# Recognition of ZapA by an antibody Fv

The target is the bacterial cell division protein ZapA: MEVKLRIRDQEYLVKSDGSEEEILRIAQYVNSKIEEASVEGLSEKKTAVLAALHIASDYFQALKERDEAFARKRKKAEALIEHIDSIMAQQLQANPVRRIETSDSVE

The starting antibody Fv is: VH: EVQLVESGGGLVQPGGSLRLSCAASGFNFFFSTIHWVRQAPGKGLEWVAKISAFTGKTYYADSVKGRFTISADTSKNTAYLQMNSLRAEDTAVYYCSRQLPPGPGNVLGYWGQGTLVTVSS VL: DIQMTQSPSSLSASVGDRVTITCRASQDISYYLAWYQQKPGKAPKLLIYSADLLHSGVPSRFSGSRSGTDFTLTISSLQPEDFATYYCQQTYSLSTVTFGQGTKVEIK

Backbone model:
Amino acid sequence: MEVKLRIRDQEYLVKSDGSEEEILRIAQYVNSKIEEASVEGLSEKKTAVLAALHIASDYFQALKERDEAFARKRKKAEALIEHIDSIMAQQLQANPVRRIETSDSVE
Amino acid sequence: EVQLVESGGGLVQPGGSLRLSCAASGFNFFFSTIHWVRQAPGKGLEWVAKISAFTGKTYYADSVKGRFTISADTSKNTAYLQMNSLRAEDTAVYYCSRQLPPGPGNVLGYWGQGTLVTVSS
Amino acid sequence: DIQMTQSPSSLSASVGDRVTITCRASQDISYYLAWYQQKPGKAPKLLIYSADLLHSGVPSRFSGSRSGTDFTLTISSLQPEDFATYYCQQTYSLSTVTFGQGTKVEIK
Repeated sequence: MEVKLRIRDQEYLVKSDGSEEEILRIAQYVNSKIEEASVEGLSEKKTAVLAALHIASDYFQALKERDEAFARKRKKAEALIEHIDSIMAQQLQANPVRRIETSDSVE
Repeated sequence: EVQLVESGGGLVQPGGSLRLSCAASGFNFFFSTIHWVRQAPGKGLEWVAKISAFTGKTYYADSVKGRFTISADTSKNTAYLQMNSLRAEDTAVYYCSRQLPPGPGNVLGYWGQGTLVTVSS
Repeated sequence: DIQMTQSPSSLSASVGDRVTITCRASQDISYYLAWYQQKPGKAPKLLIYSADLLHSGVPSRFSGSRSGTDFTLTISSLQPEDFATYYCQQTYSLSTVTFGQGTKVEIK
């Protein structure tokens, strides 16, 4: 489908497989970064470059936060597995036990 | 962990001045946008100001324009609100907030605990 | 300036009730609206942005919707921790931020 969006003072017609809402959210995000970069005495080209840098920084920060969230889940899962293995080892000294596989940790 | 800690609130007489601080940690402050939002006792939320730490661009609510100055020191990961010519109606809890990233502008994703400013004779 | 009118100003409800709060913008603001929850003595907490996107960690019983300039926050089954004041906020203007007056949700 085609979506009309506005970036600053220009309108664009964009073809997308996605929803109109998603495209408009992207446009708002871009516009907010351009607005924050629009300081006195800066050309439109330099303004766009600063906005792109900010957007790229947001992207890499989001990737970092995602990877850290996964690491916390793995650490919790490993601690849970270790606790379960300790309980099973205690039961092995008293009675035979079946090995139990654990699921991912909960935050 | 994102943390925002406001400080510098207190009692001040009308016409006086006060500077609030918002110490930030746990995120990239250089590429952040910081807002101040206030809440008078028993009242709703009122946006005050924002600053892009990256570009230094500032925005103010009409109610404070000319009296308040927002600033950021990226070497200290701290935003400031300098409040001059204070009035009784400026009495409020002042929150600092980090704009949500990535995402649309002006969405306030993270908030400090607030600091109370009382403007009274 | 864009004005945000919330209704009702307060409501009483029981645990398990479906609760609906409305926010009307004075002009078209597209999907650029956020919802916040605030408990007494605490800072606001972001619930929803872009009209219907849940912020990270927000329970799925919260949802948002839009019909023209009317925006709705719905709590499908009210929980004890949901008794709070709720604010809408337009995010359409790039230079200014405006909140609704708030809606207090109280225990019946």

The site is largely helical. At one side, ZapA E21, L24, R25 and Q28 face VL. The acidic pair E35 and E36, with the loop residues S38 and V39, meets mainly CDR-H2. L50, L53 and H54 offer a surface for aromatic VH side chains, while Y29 and D58 lie by CDR-H3.

Antibody residues are marked VH or VL and numbered sequentially along each chain; unmarked residues belong to ZapA. All structures here are modeled, so every effect on binding is a prediction rather than a measurement. Each design is compared with the parent sequence, the best one up to that point.

## 1. VH P101->I

Replacing VH P101 with isoleucine in CDR-H3 makes predicted binding stronger. The proline only grazes D58, whereas isoleucine rests against both D58 and Q61, probably because it reaches farther from the backbone. VH G26 and VH F27 also gain contacts with Q61, and VH V2 with E65. This design becomes the parent sequence.

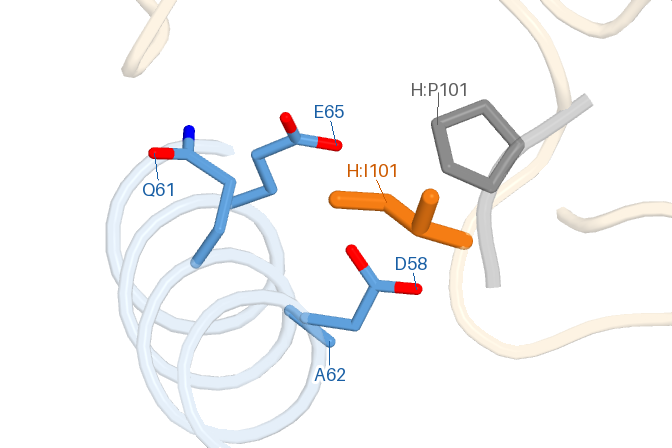
VH P101->I, with the old side chain in gray, the new one in orange, and ZapA D58, Q61, A62 and E65 in blue. These views use one predicted model apiece and draw its polar contacts as dashes; the text follows the consensus of the predictions, so the two can differ.

## 2. VH K57->E, VL S50->E and VL L53->E

These replacements in CDR-H2 and CDR-L2 are strongly disfavored by the calculation. In the parent sequence, VH K57 forms a salt bridge with E35, and both VL residues lie against R25. The variant cannot be placed reliably on ZapA. Repulsion between VH E57 and the acidic pair is plausible, but the individual effects cannot be separated.

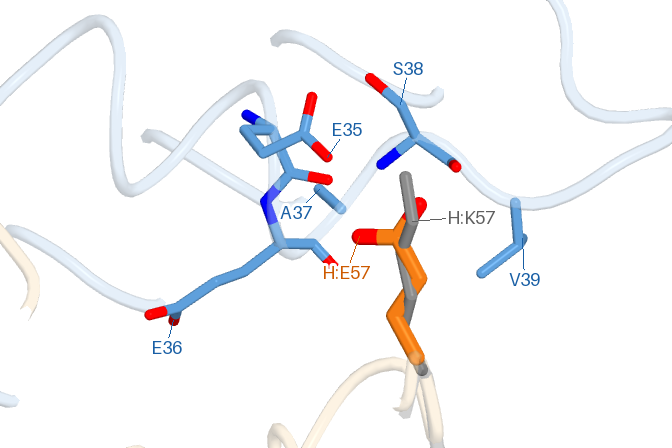
VH K57->E, laid onto the pose of the parent sequence beside ZapA E35, E36, S38 and V39.

## 3. VH P104->E

Predicted affinity is lower with VH P104->E in CDR-H3. The proline makes only glancing contact with Q28, and the glutamate settles against Y29 instead. New hydrogen bonds form elsewhere, but VH T33 and VH T55 lose contacts at E36 and A37. The proline ring may hold the loop in a useful shape that a flexible, charged residue does not maintain.

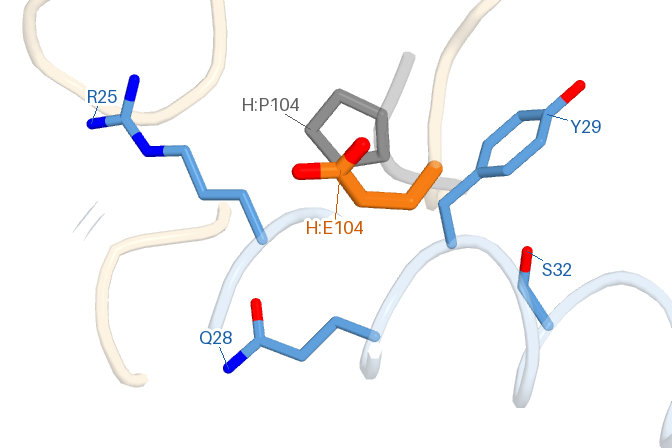
VH P104->E near ZapA R25, Q28, Y29 and S32.

## 4. VH K57->M

With VH K57->M in CDR-H2, predicted binding is weaker. Methionine preserves the packing against E36, S38 and V39, but gives up the salt bridge to E35 and the hydrogen bonds to the backbone of E35 and S38. Since the two side chains are similar in length, the charged amino group appears to be what sets lysine apart.

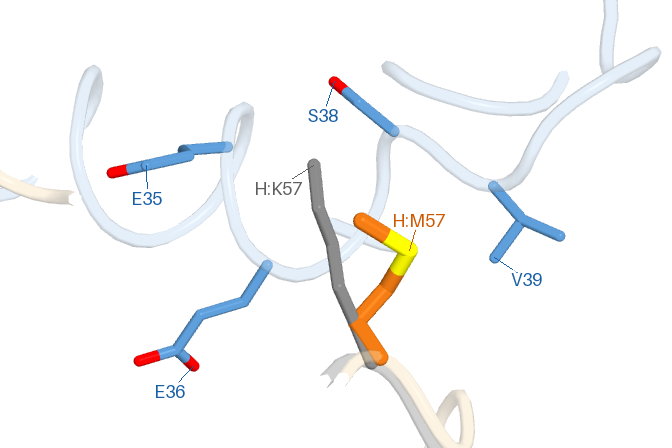
VH K57->M beside ZapA E35, E36, S38 and V39.

## 5. VH I101->P, VH G105->Y and VL L94->T

Together, these CDR-H3 and CDR-L3 replacements give much lower predicted affinity. In the parent sequence, VH I101 meets D58 and Q61, the backbone of VH G105 hydrogen-bonds to Q28, and VL L94 covers N31, S32 and E35. No dependable model of the new complex emerges. Restoring proline presumably undoes the gain of design 1, although the share of each replacement is unknown.

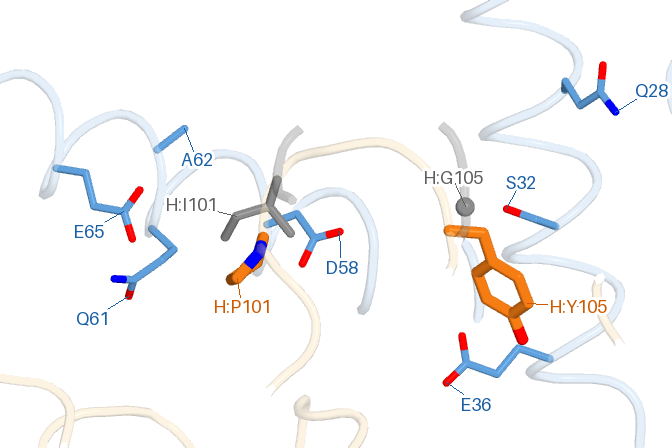
VH I101->P and VH G105->Y, with ZapA Q28, S32, D58 and Q61 among the residues drawn.

## 6. VL L94->N

The calculation disfavors VL L94->N in CDR-L3. Leucine lies across N31, S32 and E35, while asparagine just brushes E35. VH K57 also loses its packing against S38 and V39. Although this stretch of helix is polar, it seems better served by a fitted hydrocarbon side chain than by an amide that finds no hydrogen-bond partner there.

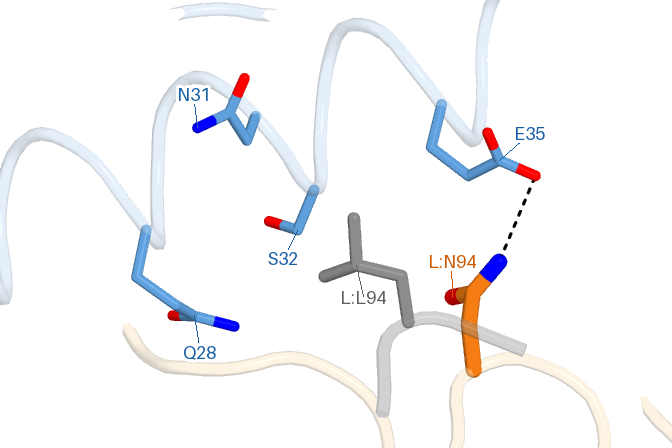
VL L94->N facing ZapA Q28, N31, S32 and E35.

## 7. VH S52->D

The CDR-H2 replacement VH S52->D weakens predicted binding. Serine is scarcely in contact with E36, and aspartate puts a negative charge close to that carboxylate, making repulsion a likely cause. Some packing appears elsewhere, but VH T33, VH K57 and VH Y59 each lose some around the acidic pair.

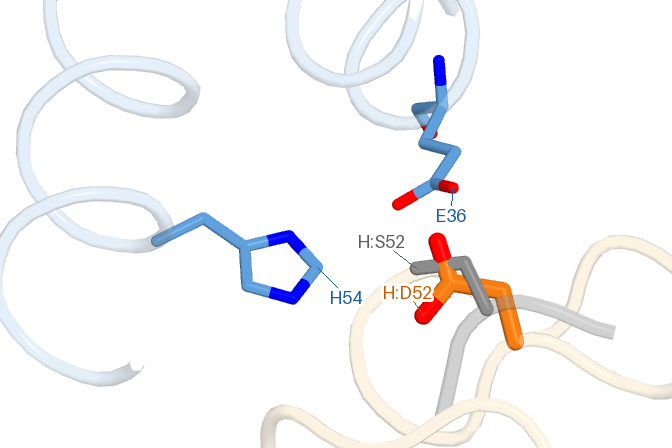
VH S52->D with ZapA E36 and H54.

## 8. VL Y32->S

Predicted affinity is essentially unchanged by VL Y32->S in CDR-L1. The tyrosine leans on Q28, which serine hardly reaches. As it sits here, the tyrosine apparently adds little net benefit. The parent sequence is retained.

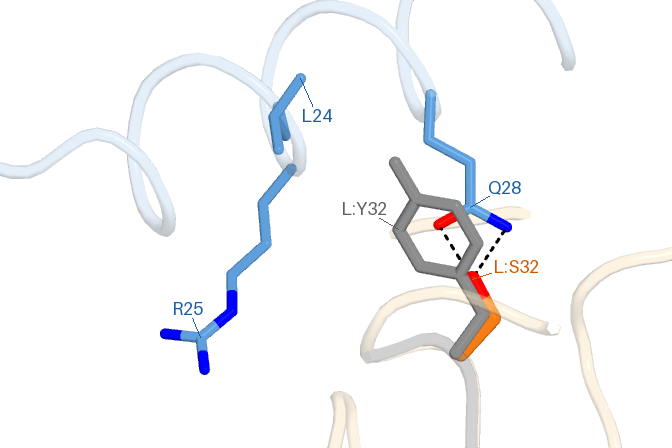
VL Y32->S near ZapA L24, R25 and Q28.

## 9. VH F31->L

VH F31->L in CDR-H1 lowers predicted affinity. Phenylalanine spans L53, H54 and S57, and its backbone hydrogen-bonds to H54. Leucine keeps only the contact with S57. Hydrophobic character alone thus seems insufficient, and the broad ring is probably needed to bridge neighboring turns of the helix.

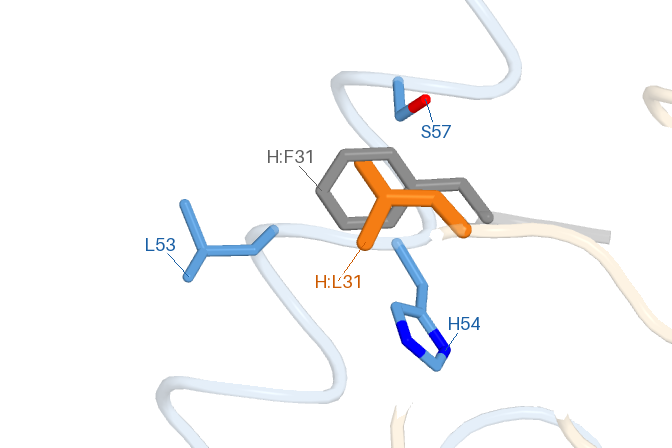
VH F31->L beside ZapA L53, H54 and S57.

## 10. VL Y32->F

VL Y32->F in CDR-L1 is favored by the calculation. Tyrosine packs only against Q28, whereas phenylalanine also reaches L24 and R25. VL Y31 gains contact with L24 and VH P104 with Q28, although some CDR-H1 contacts with Q61 lapse.

Removing the hydroxyl may let the ring settle more closely on the helix. That would also fit design 8, where little changes when a loosely seated tyrosine is taken away. VL F32 joins VH I101 in the parent sequence.

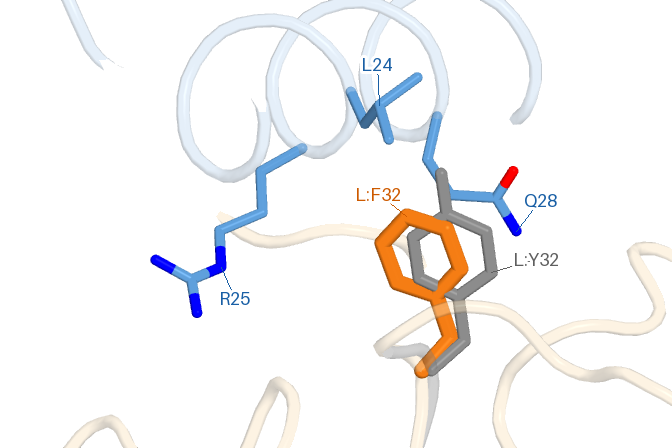
VL Y32->F facing ZapA L24, R25 and Q28.

## 11. VH I101->F

Predicted binding is weaker after VH I101->F in CDR-H3. The ring keeps isoleucine's contact with Q61 but loses D58. The salt bridge from VH R98 to E65 and the backbone hydrogen bond from VH N28 to Q61 also disappear. Taken with design 1, this suggests a space that proline underfills and phenylalanine cannot occupy without displacing its neighbors.

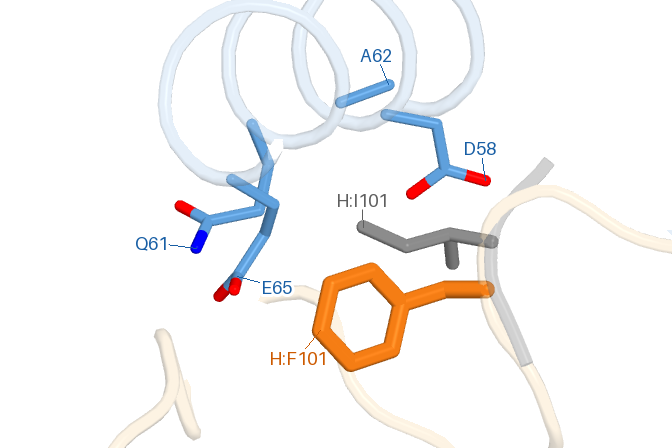
VH I101->F with ZapA D58, Q61, A62 and E65.

## 12. VH F54->R

The design carrying VH F54->R in CDR-H2 is disfavored by the calculation. Both side chains lie against L50 and H54, so the direct contacts do not explain the difference. Placing a charge against the nonpolar L50 may be costly, and VH Y59 also loses its hydrogen bond to the E35 backbone.

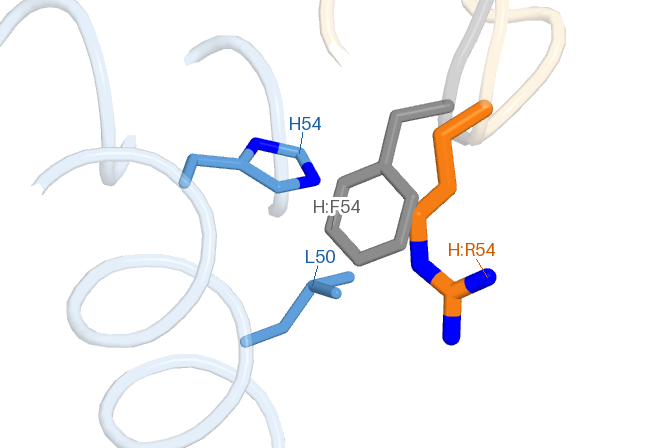
VH F54->R beside ZapA L50 and H54.

## 13. VL F32->Y, VL L53->I and VL H55->R

With these replacements in CDR-L1 and CDR-L2, predicted binding is much weaker. The restored tyrosine contacts and hydrogen-bonds to Q28 but leaves L24 and R25. VL I53 meets R25 as leucine does, and neither residue at VL position 55 makes a consistent contact with ZapA. Design 10 suggests that the tyrosine contributes, but the size of the loss cannot be assigned to one replacement.

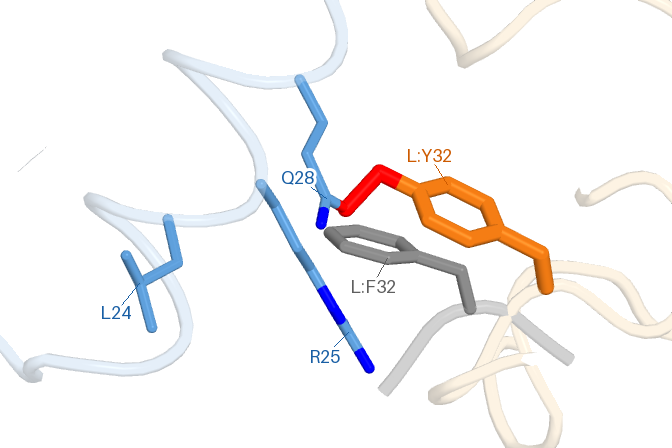
VL F32->Y near ZapA L24, R25 and Q28.

## 14. VL L94->I

VL L94->I in CDR-L3 gives far lower predicted affinity. Isoleucine retains contact with E35 but loses N31 and S32, and the backbone of VL Y92 no longer hydrogen-bonds to Q28. The two side chains are isomers, so shape is the likely cause: branching next to the backbone may keep isoleucine from lying along the helix. Asparagine in design 6 misses N31 and S32 as well.

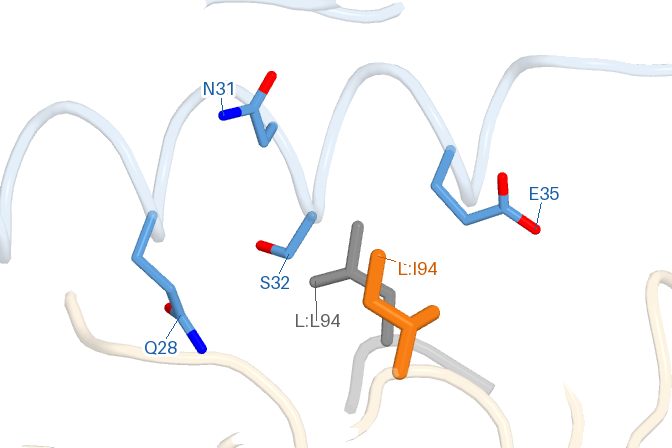
VL L94->I with ZapA Q28, N31, S32 and E35.

## 15. VL Y31->S

The calculation shows no clear preference for or against VL Y31->S in CDR-L1. Tyrosine rests on E21 and L24, while serine has no lasting contact with ZapA, and VL F32 slips off L24 too. Packing at this edge of the site appears to be dispensable. The parent sequence keeps its tyrosine.

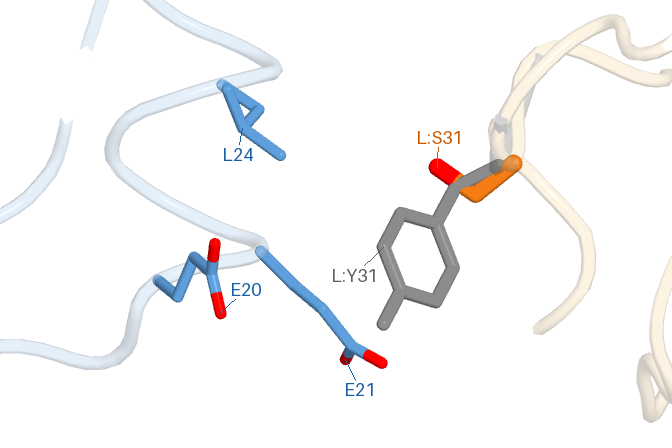
VL Y31->S near ZapA E20, E21 and L24.

## 16. VH T55->W

Predicted affinity is lower for VH T55->W in CDR-H2. Threonine hydrogen-bonds to the backbone of E36, and tryptophan trades that bond for packing against A37 and L50. Meanwhile, VH F54 loses both L50 and H54. The bulky indole seems to gain its contacts at the expense of its neighbor.

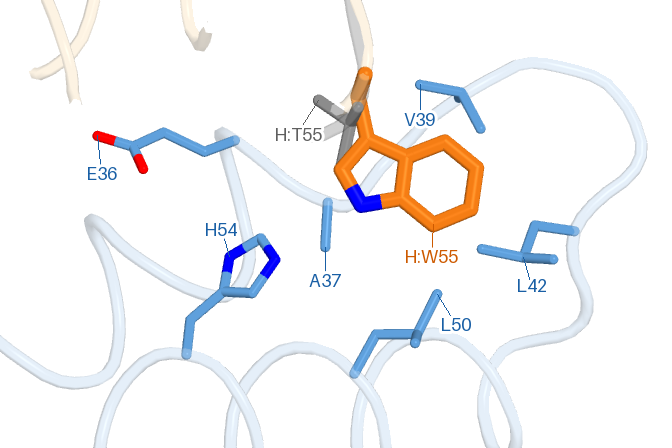
VH T55->W among ZapA E36, A37, V39, L42, L50 and H54.

## 17. VH Y110->F

VH Y110->F in CDR-H3 leaves predicted binding about the same. Without the hydroxyl, the hydrogen bond to E65 is lost and only a marginal contact remains. That bond may be worth little because water can satisfy both partners. The replacement is not carried forward.

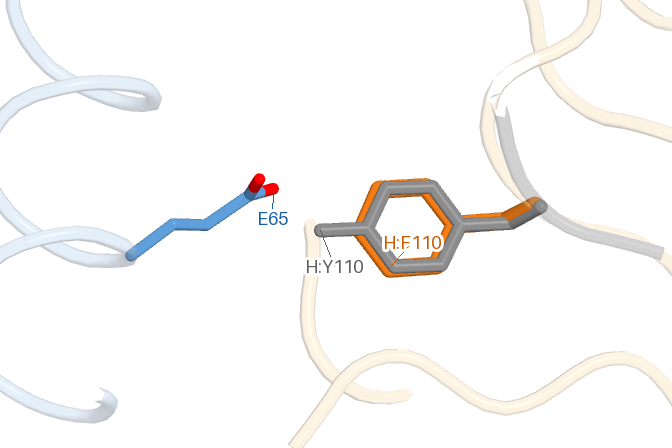
VH Y110->F beside ZapA E65.

## 18. VH S52->A, VH Q99->D and VL S95->T

This combination is favored by the calculation. In CDR-H2, VH A52 sits against E36, as serine does in the parent sequence. In CDR-H3, VH D99 exchanges glutamine's hydrogen bond to E36 for a salt bridge with K33, while bringing its own negative charge near E36. In CDR-L3, VL T95 reaches E35, where serine has no stable contact.

VH K50 also forms a salt bridge with E36, and VH G26 and VH F27 regain Q61. The new ion pairs may offset the repulsion between the carboxylates, but no replacement is tested alone, so the gain belongs to the set. All three are kept.

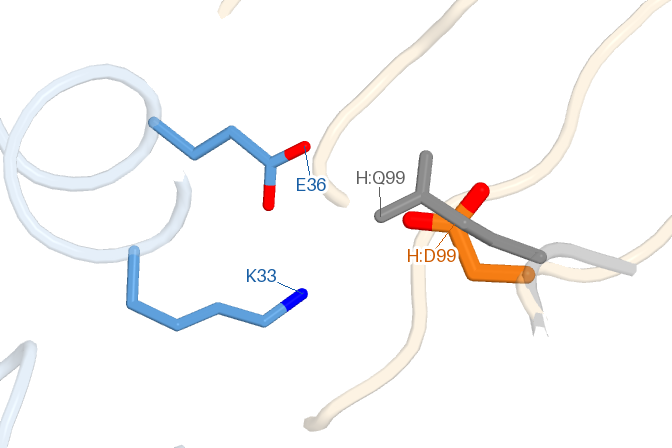
VH Q99->D with ZapA K33 and E36.

## The resulting Fv

Design 18 is the best overall, with a confidently modeled interface and much stronger predicted binding than the starting Fv. It carries VH S52->A, VH Q99->D, VH P101->I, VL Y32->F and VL S95->T.

Its sequence is: VH: EVQLVESGGGLVQPGGSLRLSCAASGFNFFFSTIHWVRQAPGKGLEWVAKIAAFTGKTYYADSVKGRFTISADTSKNTAYLQMNSLRAEDTAVYYCSRDLIPGPGNVLGYWGQGTLVTVSS VL: DIQMTQSPSSLSASVGDRVTITCRASQDISYFLAWYQQKPGKAPKLLIYSADLLHSGVPSRFSGSRSGTDFTLTISSLQPEDFATYYCQQTYSLTTVTFGQGTKVEIK

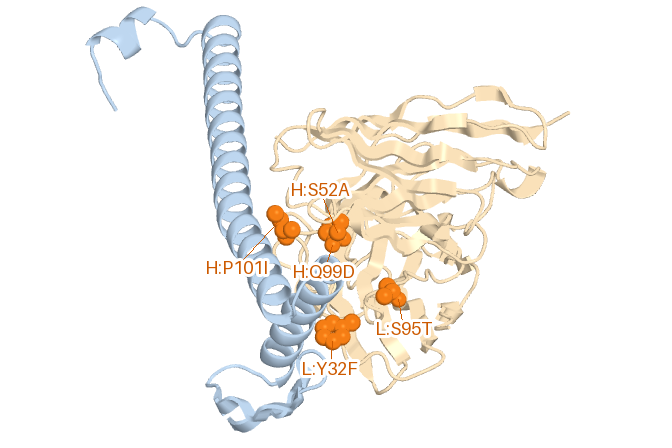
The whole final complex, with ZapA in pale blue, the Fv in pale orange, and side chains that differ from the start as orange spheres.

## What ZapA asks of a binder

Along the helices, the predictions favor nonpolar side chains of particular shapes. These are phenylalanine at VH 31 across L53, H54 and S57, phenylalanine at VH 54 against L50 and H54, and phenylalanine at VL 32 by R25 and Q28. Isoleucine is preferred at VH 101 against D58 and Q61, and leucine at VL 94 over N31, S32 and E35.

Around the acidic pair, they favor lysine at VH 57 for its salt bridge and backbone hydrogen bonds, and the compact hydrogen-bond donor threonine at VH 55. Aspartate at VH 99, paired with K33, is favored in company with VH A52 and VL T95. The ring of VL Y31 and the hydroxyl of VH Y110 matter little to predicted affinity.

The predictions argue against an unpaired negative charge beside E36, loss of the charge at VH 57, arginine at VH 54, glutamate in place of VH P104, and bulky rings at VH 55 or VH 101. They also counsel care with conservative replacements at VH 31 and VL 94, where the favored side chain is the one that spans adjacent turns of the helix.